Designing an antibody Fv against ribosomal protein eL33A

The site on large ribosomal subunit protein eL33A poses a problem of mixed chemistry: aliphatic and aromatic side chains lie near a cluster of acids and a histidine, so a binder has to cover greasy surface without stranding polar groups away from water. Here the binder is an antibody Fv. All structures, and all judgments of whether a change helps, harms or preserves binding, are computed rather than measured.

Target sequence: MPAQGHRLYVKAKHLSFQRSKHVIHPGTSLVKIEGCDSKEEAQFYLGKRICFVYKSNKPVRGSKIRVIWGTVSRPHGNSGVVRARFTHNLPPKTFGASLRVMLYPSNV

Starting design: VH: QVQLVQSGAEVKKPGASVKVSCKASGYTFTDYVLNWVRQAPGQGLEWMGEIDPELGDTYYDEKFQGRVTMTRDTSISTAYMELSRLRSDDTAVYYCARINPTTGLSLDYWGQGTTVTVSS VL: DIQMTQSPSFLSASVGDRVTITCRASQSILFPLAWYQQKPEKAPKRLIYKMKRLASGVPSRFSGSGSGTEFTLTISSLQPEDFATYYCQQSYSRKQTFGQGTKLEIK

Numbering runs sequentially along each chain and follows no antibody scheme. Binder residues are marked heavy-chain or light-chain, and the starting design is the first running best.

Trial 1 puts arginine in place of heavy-chain Val33 and lysine in place of light-chain Phe31. Predicted binding is much weaker. The valine, in CDR-H1, rests against target Leu8, and the phenylalanine, in CDR-L1, against target Glu41. The variant cannot be placed reliably on the target. Burying a charge beside leucine may be costly, but the two changes cannot be separated.

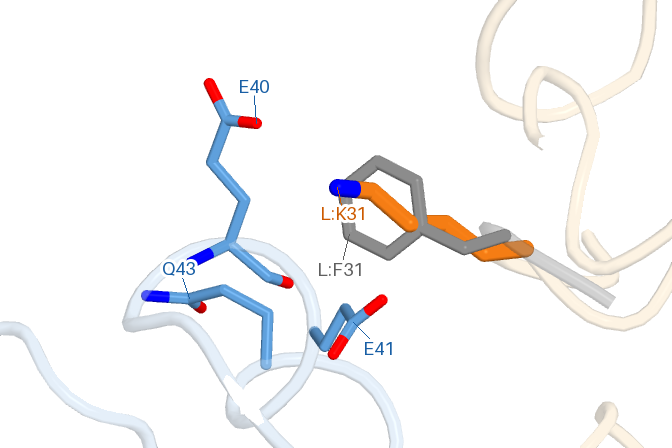
Lysine in place of light-chain Phe31, with the old side chain gray, the new one orange, and target Glu40, Glu41 and Gln43 blue. Each close-up shows one of several predicted models, with close polar atoms joined by dashes; the discussion ignores those that don't recur across predictions.

Trial 2 has glycine in place of heavy-chain Asp31 and tyrosine in place of light-chain Ser91. It comes out behind in the prediction. The aspartate has no lasting contact, while the serine, in CDR-L3, hydrogen-bonds through its backbone to target Tyr104. A bulky ring might crowd that close approach, though no dependable structure emerges to show it.

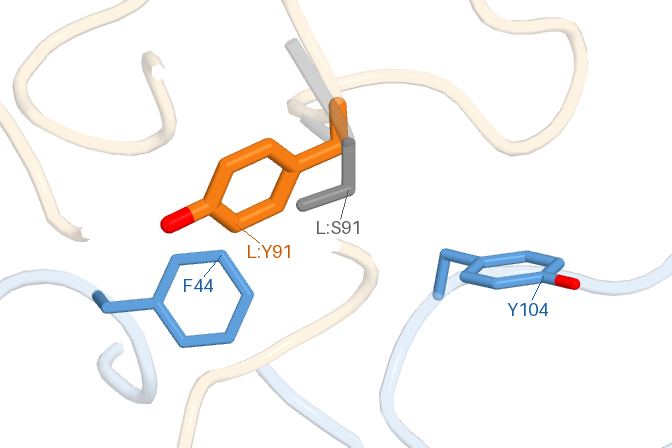
Tyrosine in place of light-chain Ser91, beside target Phe44 and Tyr104.

Trial 3 alters CDR-H2, with leucine in place of heavy-chain Glu54 and tyrosine in place of heavy-chain Leu55. Predicted binding is about the same. The old residues only graze target Tyr9 and Met1, and of the new pair just the tyrosine brushes target Gly5. Such marginal contacts probably contribute little, and neither change is kept.

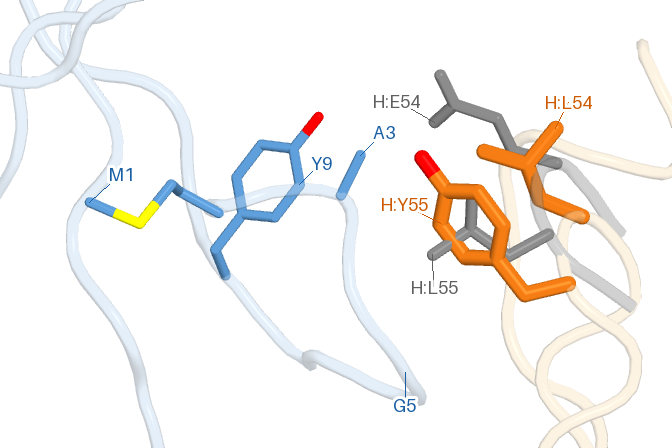
Leucine and tyrosine in place of heavy-chain Glu54 and Leu55, near target Met1, Gly5 and Tyr9.

Trial 4 combines three light-chain changes: tyrosine in place of Phe31, lysine in place of Arg53 and tryptophan in place of Ser93. The predicted effect is neutral. The tyrosine adds packing with target Phe44 and a hydrogen bond to target Tyr45, and the tryptophan reaches target Ser106 and Val108. Losses may offset this: the salt bridge to target Asp37, a backbone bond to target Tyr104 and several contacts with target His6 disappear. The starting design stays.

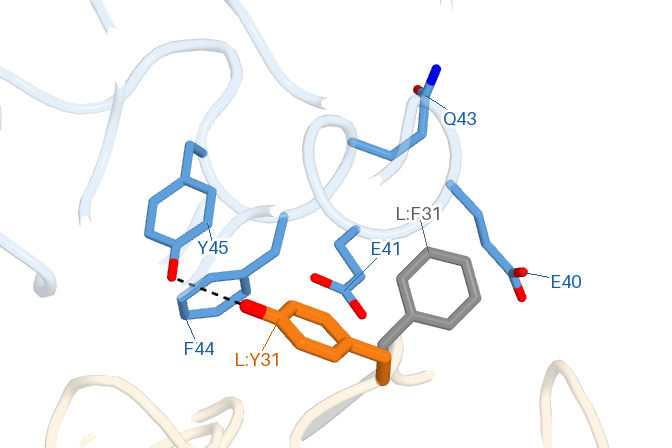
Tyrosine in place of light-chain Phe31, with target Glu41, Phe44 and Tyr45.

Trial 5 puts tyrosine in place of light-chain Phe31 and leucine in place of light-chain Pro32. Predicted binding is much stronger. The tyrosine lies against Glu41 and Phe44 of the target helix and hydrogen-bonds to the glutamate's backbone. The leucine meets target Phe44 as proline did, and heavy-chain Leu105 now joins them, although light-chain Ser93 loses its backbone bond. Fuller burial of the target's ring is a plausible reason, but neither change is tested alone. Both pass into the new running best.

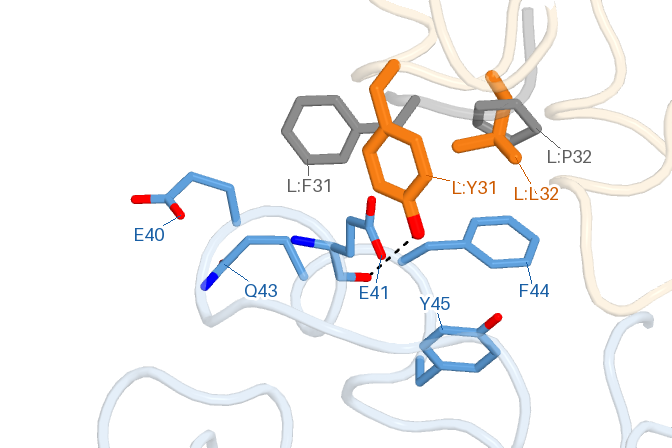
Tyrosine and leucine in place of light-chain Phe31 and Pro32, with target Glu41, Phe44 and Tyr45.

Trial 6 brings phenylalanine in place of heavy-chain Asp57, alanine in place of heavy-chain Thr58 and lysine in place of light-chain Arg53. It comes out level in the prediction and is not kept. The phenylalanine covers target Gly5 and His6 but lacks the aspartate's hydrogen bond, and the alanine scarcely reaches the target. The lysine preserves salt bridges to target Asp37 and Glu41, suggesting that either base can serve.

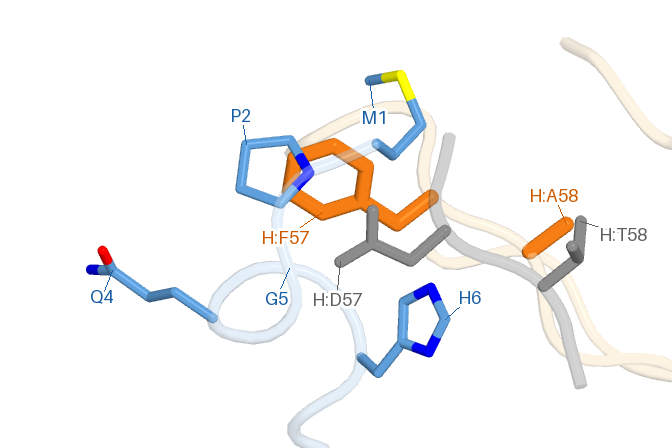
Phenylalanine and alanine in place of heavy-chain Asp57 and Thr58, near target Gly5 and His6.

Trial 7 has isoleucine in place of light-chain Leu30 and asparagine in place of light-chain Tyr31. By the model, it is far less likely to bind. Isoleucine still lies along the helix, but asparagine only skims target Glu40 and Glu41. Heavy-chain Leu105 also leaves target Leu8 and Leu103, and light-chain Ser91 loses its hydrogen bond. Removing the ring seems to loosen the wider interface.

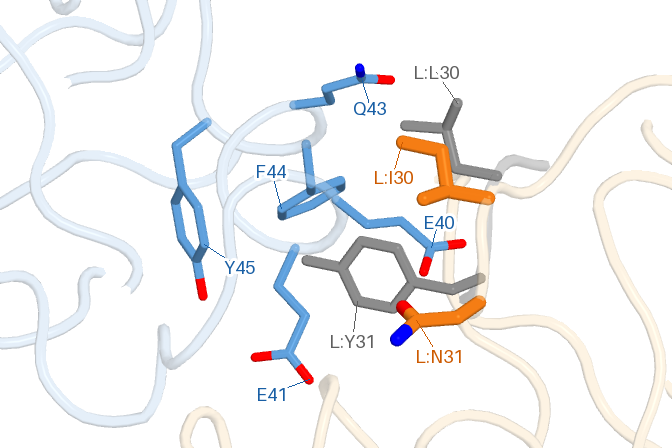
Isoleucine and asparagine in place of light-chain Leu30 and Tyr31, with target Glu40, Glu41, Gln43 and Phe44.

Trial 8 puts tyrosine in place of heavy-chain Glu54 and arginine in place of heavy-chain Leu105. The predicted effect is negative. The leucine, in CDR-H3, nestles among target Leu8, Phe44, Leu103 and Tyr104. Arginine keeps only the last, adding a hydrogen bond, and nearby heavy-chain packing on target Leu8 and Val10 goes too. The new tyrosine reaches target Arg7, but that probably cannot repay putting a charge in a hydrophobic patch.

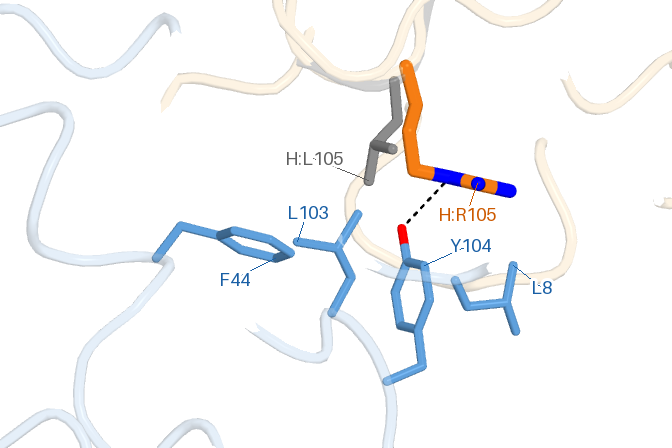
Arginine in place of heavy-chain Leu105, among target Leu8, Phe44, Leu103 and Tyr104.

Trial 9 uses asparagine in place of heavy-chain Glu54, glutamine in place of heavy-chain Asp57 and lysine in place of light-chain Arg53. Predicted binding hardly moves, and the running best stands. The asparagine stays peripheral, the glutamine touches target His6 without the old hydrogen bond, and the lysine again pairs with target Asp37 and Glu41.

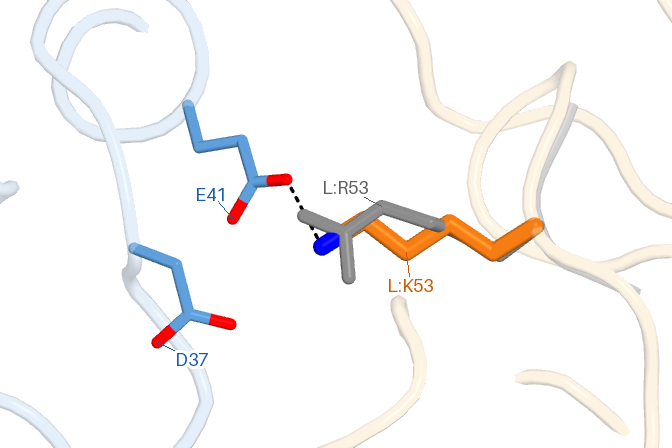
Lysine in place of light-chain Arg53, with target Asp37 and Glu41.

Trial 10 has leucine in place of heavy-chain Ile99, phenylalanine in place of light-chain Tyr31 and proline in place of light-chain Leu32. It falls behind in the prediction. The new leucine keeps the contact with target Leu8, whereas phenylalanine gives up the bond to the target Glu41 backbone and the packing with target Phe44. Reverting CDR-L1 is therefore the likelier cause.

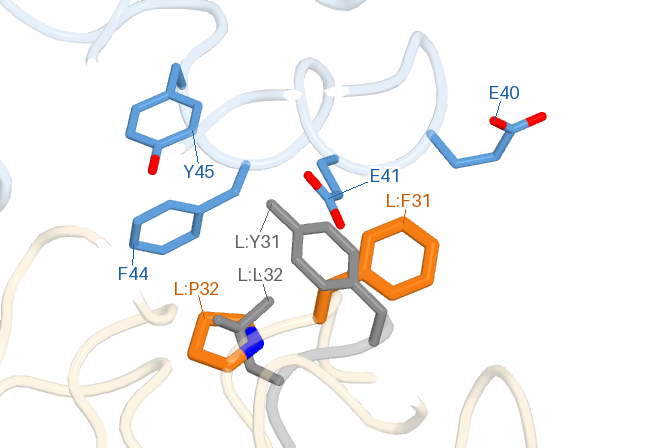
Phenylalanine and proline in place of light-chain Tyr31 and Leu32, with target Glu40, Glu41 and Phe44.

Trial 11 puts aspartate in place of light-chain Arg53 and serine in place of light-chain Arg94. Predicted binding is weaker. In CDR-L2, salt bridges to target Asp37 and Glu41 give way to a negative charge near the latter, which should repel. The serine still touches target Tyr104 but makes no bond to the backbone of target His6.

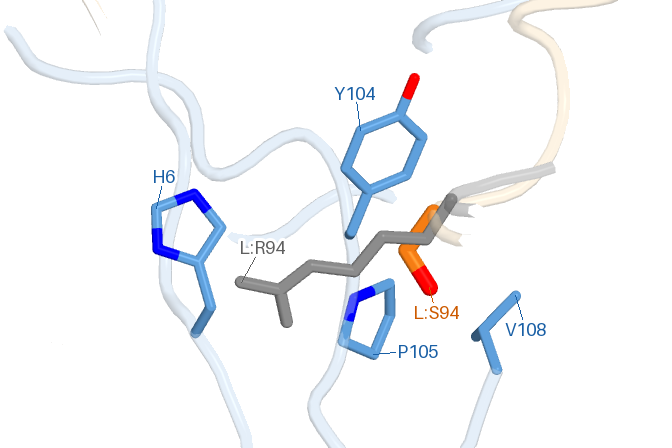
Serine in place of light-chain Arg94, near target His6 and Tyr104.

Trial 12 brings asparagine in place of heavy-chain Asp52, alanine in place of heavy-chain Thr58 and glutamate in place of light-chain Arg94. It comes out ahead in the prediction. The asparagine trades contact with target His6 for a hydrogen bond to the backbone of target Arg7; unlike a carboxylate, an amide can donate as well as accept. The glutamate stays against target Tyr104 without the arginine's bond to target His6, and the alanine makes no stable contact. The contacts do not settle which change helps, and all three join the running best.

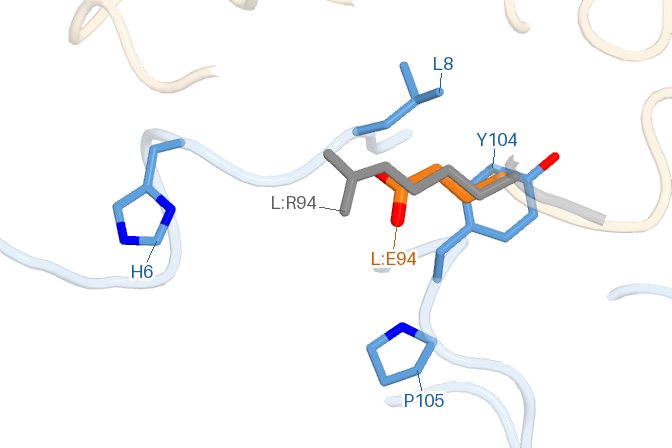
Glutamate in place of light-chain Arg94, near target His6, Leu8 and Tyr104.

Trial 13 has aspartate in place of heavy-chain Asn52, leucine in place of heavy-chain Asp57 and arginine in place of light-chain Glu94. The model finds it less likely to bind. The bond to target Arg7 vanishes and heavy-chain Ile99 parts from target Leu8, while the leucine and arginine keep their predecessors' contacts. This supports a role for the asparagine without isolating it.

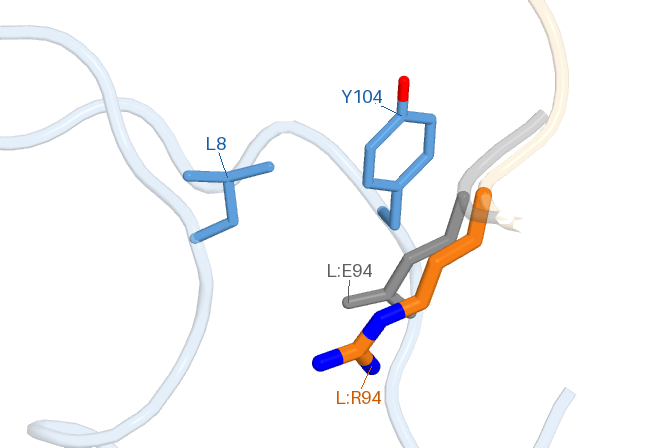
Arginine in place of light-chain Glu94, near target Leu8 and Tyr104.

Trial 14 puts phenylalanine in place of light-chain Leu30 and lysine in place of light-chain Arg53. The predicted effect is negative. The ring meets target Gln43 and Phe44 just as leucine does, and the lysine holds target Glu41 but misses target Asp37. Since that lysine also appears in neutral trials, the ring may fit less well, though its contacts do not show why.

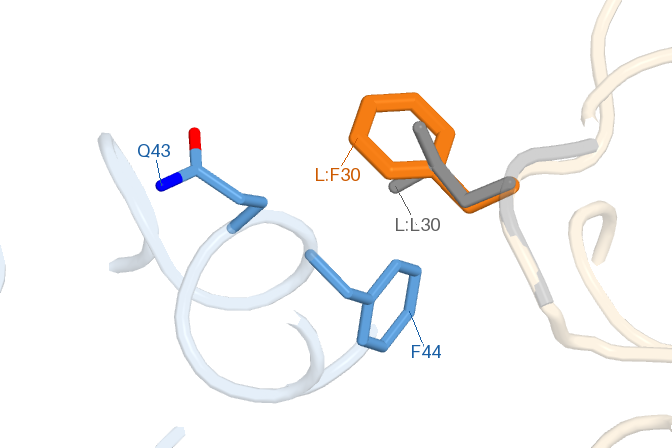
Phenylalanine in place of light-chain Leu30, beside target Gln43 and Phe44.

Trial 15 uses methionine in place of light-chain Arg53 and glycine in place of light-chain Ser93. Predicted binding weakens. Uncharged methionine engages neither target Asp37 nor target Glu41. That loss apparently outweighs the glycine's backbone bond to target Tyr104 and new salt bridges from light-chain Lys50 to target Asp37 and from heavy-chain Asp31 to target Lys11.

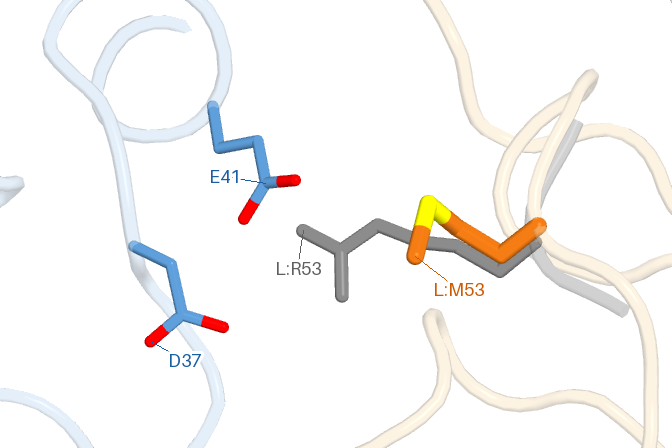
Methionine in place of light-chain Arg53, with target Asp37 and Glu41.

Trial 16 has threonine in place of heavy-chain Asp57, asparagine in place of heavy-chain Leu105 and lysine in place of light-chain Tyr31. It comes out far behind in the prediction. There is no trustworthy structure to inspect, but the replaced leucine and tyrosine both cover target Phe44, so lost hydrophobic packing is a reasonable inference.

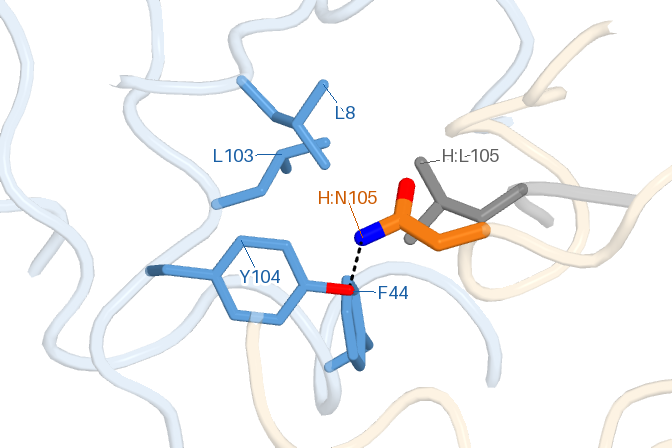
Asparagine in place of heavy-chain Leu105, among target Leu8, Phe44, Leu103 and Tyr104.

The overall best is the design from trial 12, with much stronger predicted binding than the start. It carries heavy-chain Asn52 and Ala58 and light-chain Tyr31, Leu32 and Glu94.

Final design: VH: QVQLVQSGAEVKKPGASVKVSCKASGYTFTDYVLNWVRQAPGQGLEWMGEINPELGDAYYDEKFQGRVTMTRDTSISTAYMELSRLRSDDTAVYYCARINPTTGLSLDYWGQGTTVTVSS VL: DIQMTQSPSFLSASVGDRVTITCRASQSILYLLAWYQQKPEKAPKRLIYKMKRLASGVPSRFSGSGSGTEFTLTISSLQPEDFATYYCQQSYSEKQTFGQGTKLEIK

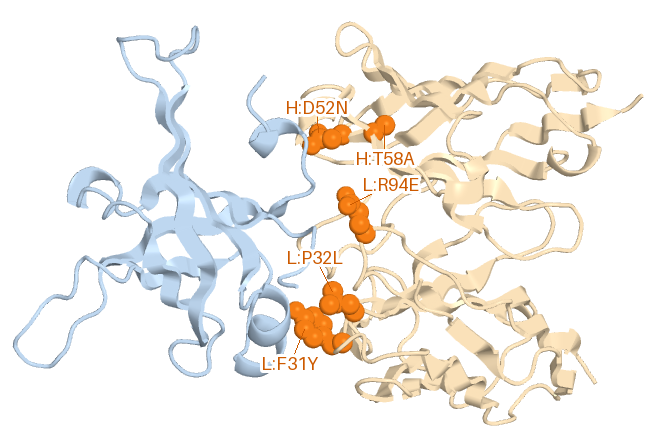
The whole final complex, with the target pale blue, the binder pale orange and side chains that differ from the start as orange spheres.

The predictions favor a binder that encloses target Phe44 and covers the hydrophobic patch around target Leu8. That means tyrosine and leucine together at light-chain 31 and 32, leucine at light-chain 30, and aliphatic side chains at heavy-chain 33, 99 and especially 105. Around this core they favor a base at light-chain 53, working with light-chain Lys50 against target Asp37 and Glu41, a small residue at light-chain 91 whose backbone reaches target Tyr104, and probably an amide at heavy-chain 52. Heavy-chain 54, 55, 57 and 58 look more tolerant, and light-chain 94 needs no positive charge. Although the changes are only tested in combination, the predictions argue against charged or polar groups on the hydrophobic patch, losing the ring at light-chain 31, and a neutral or acidic residue at light-chain 53.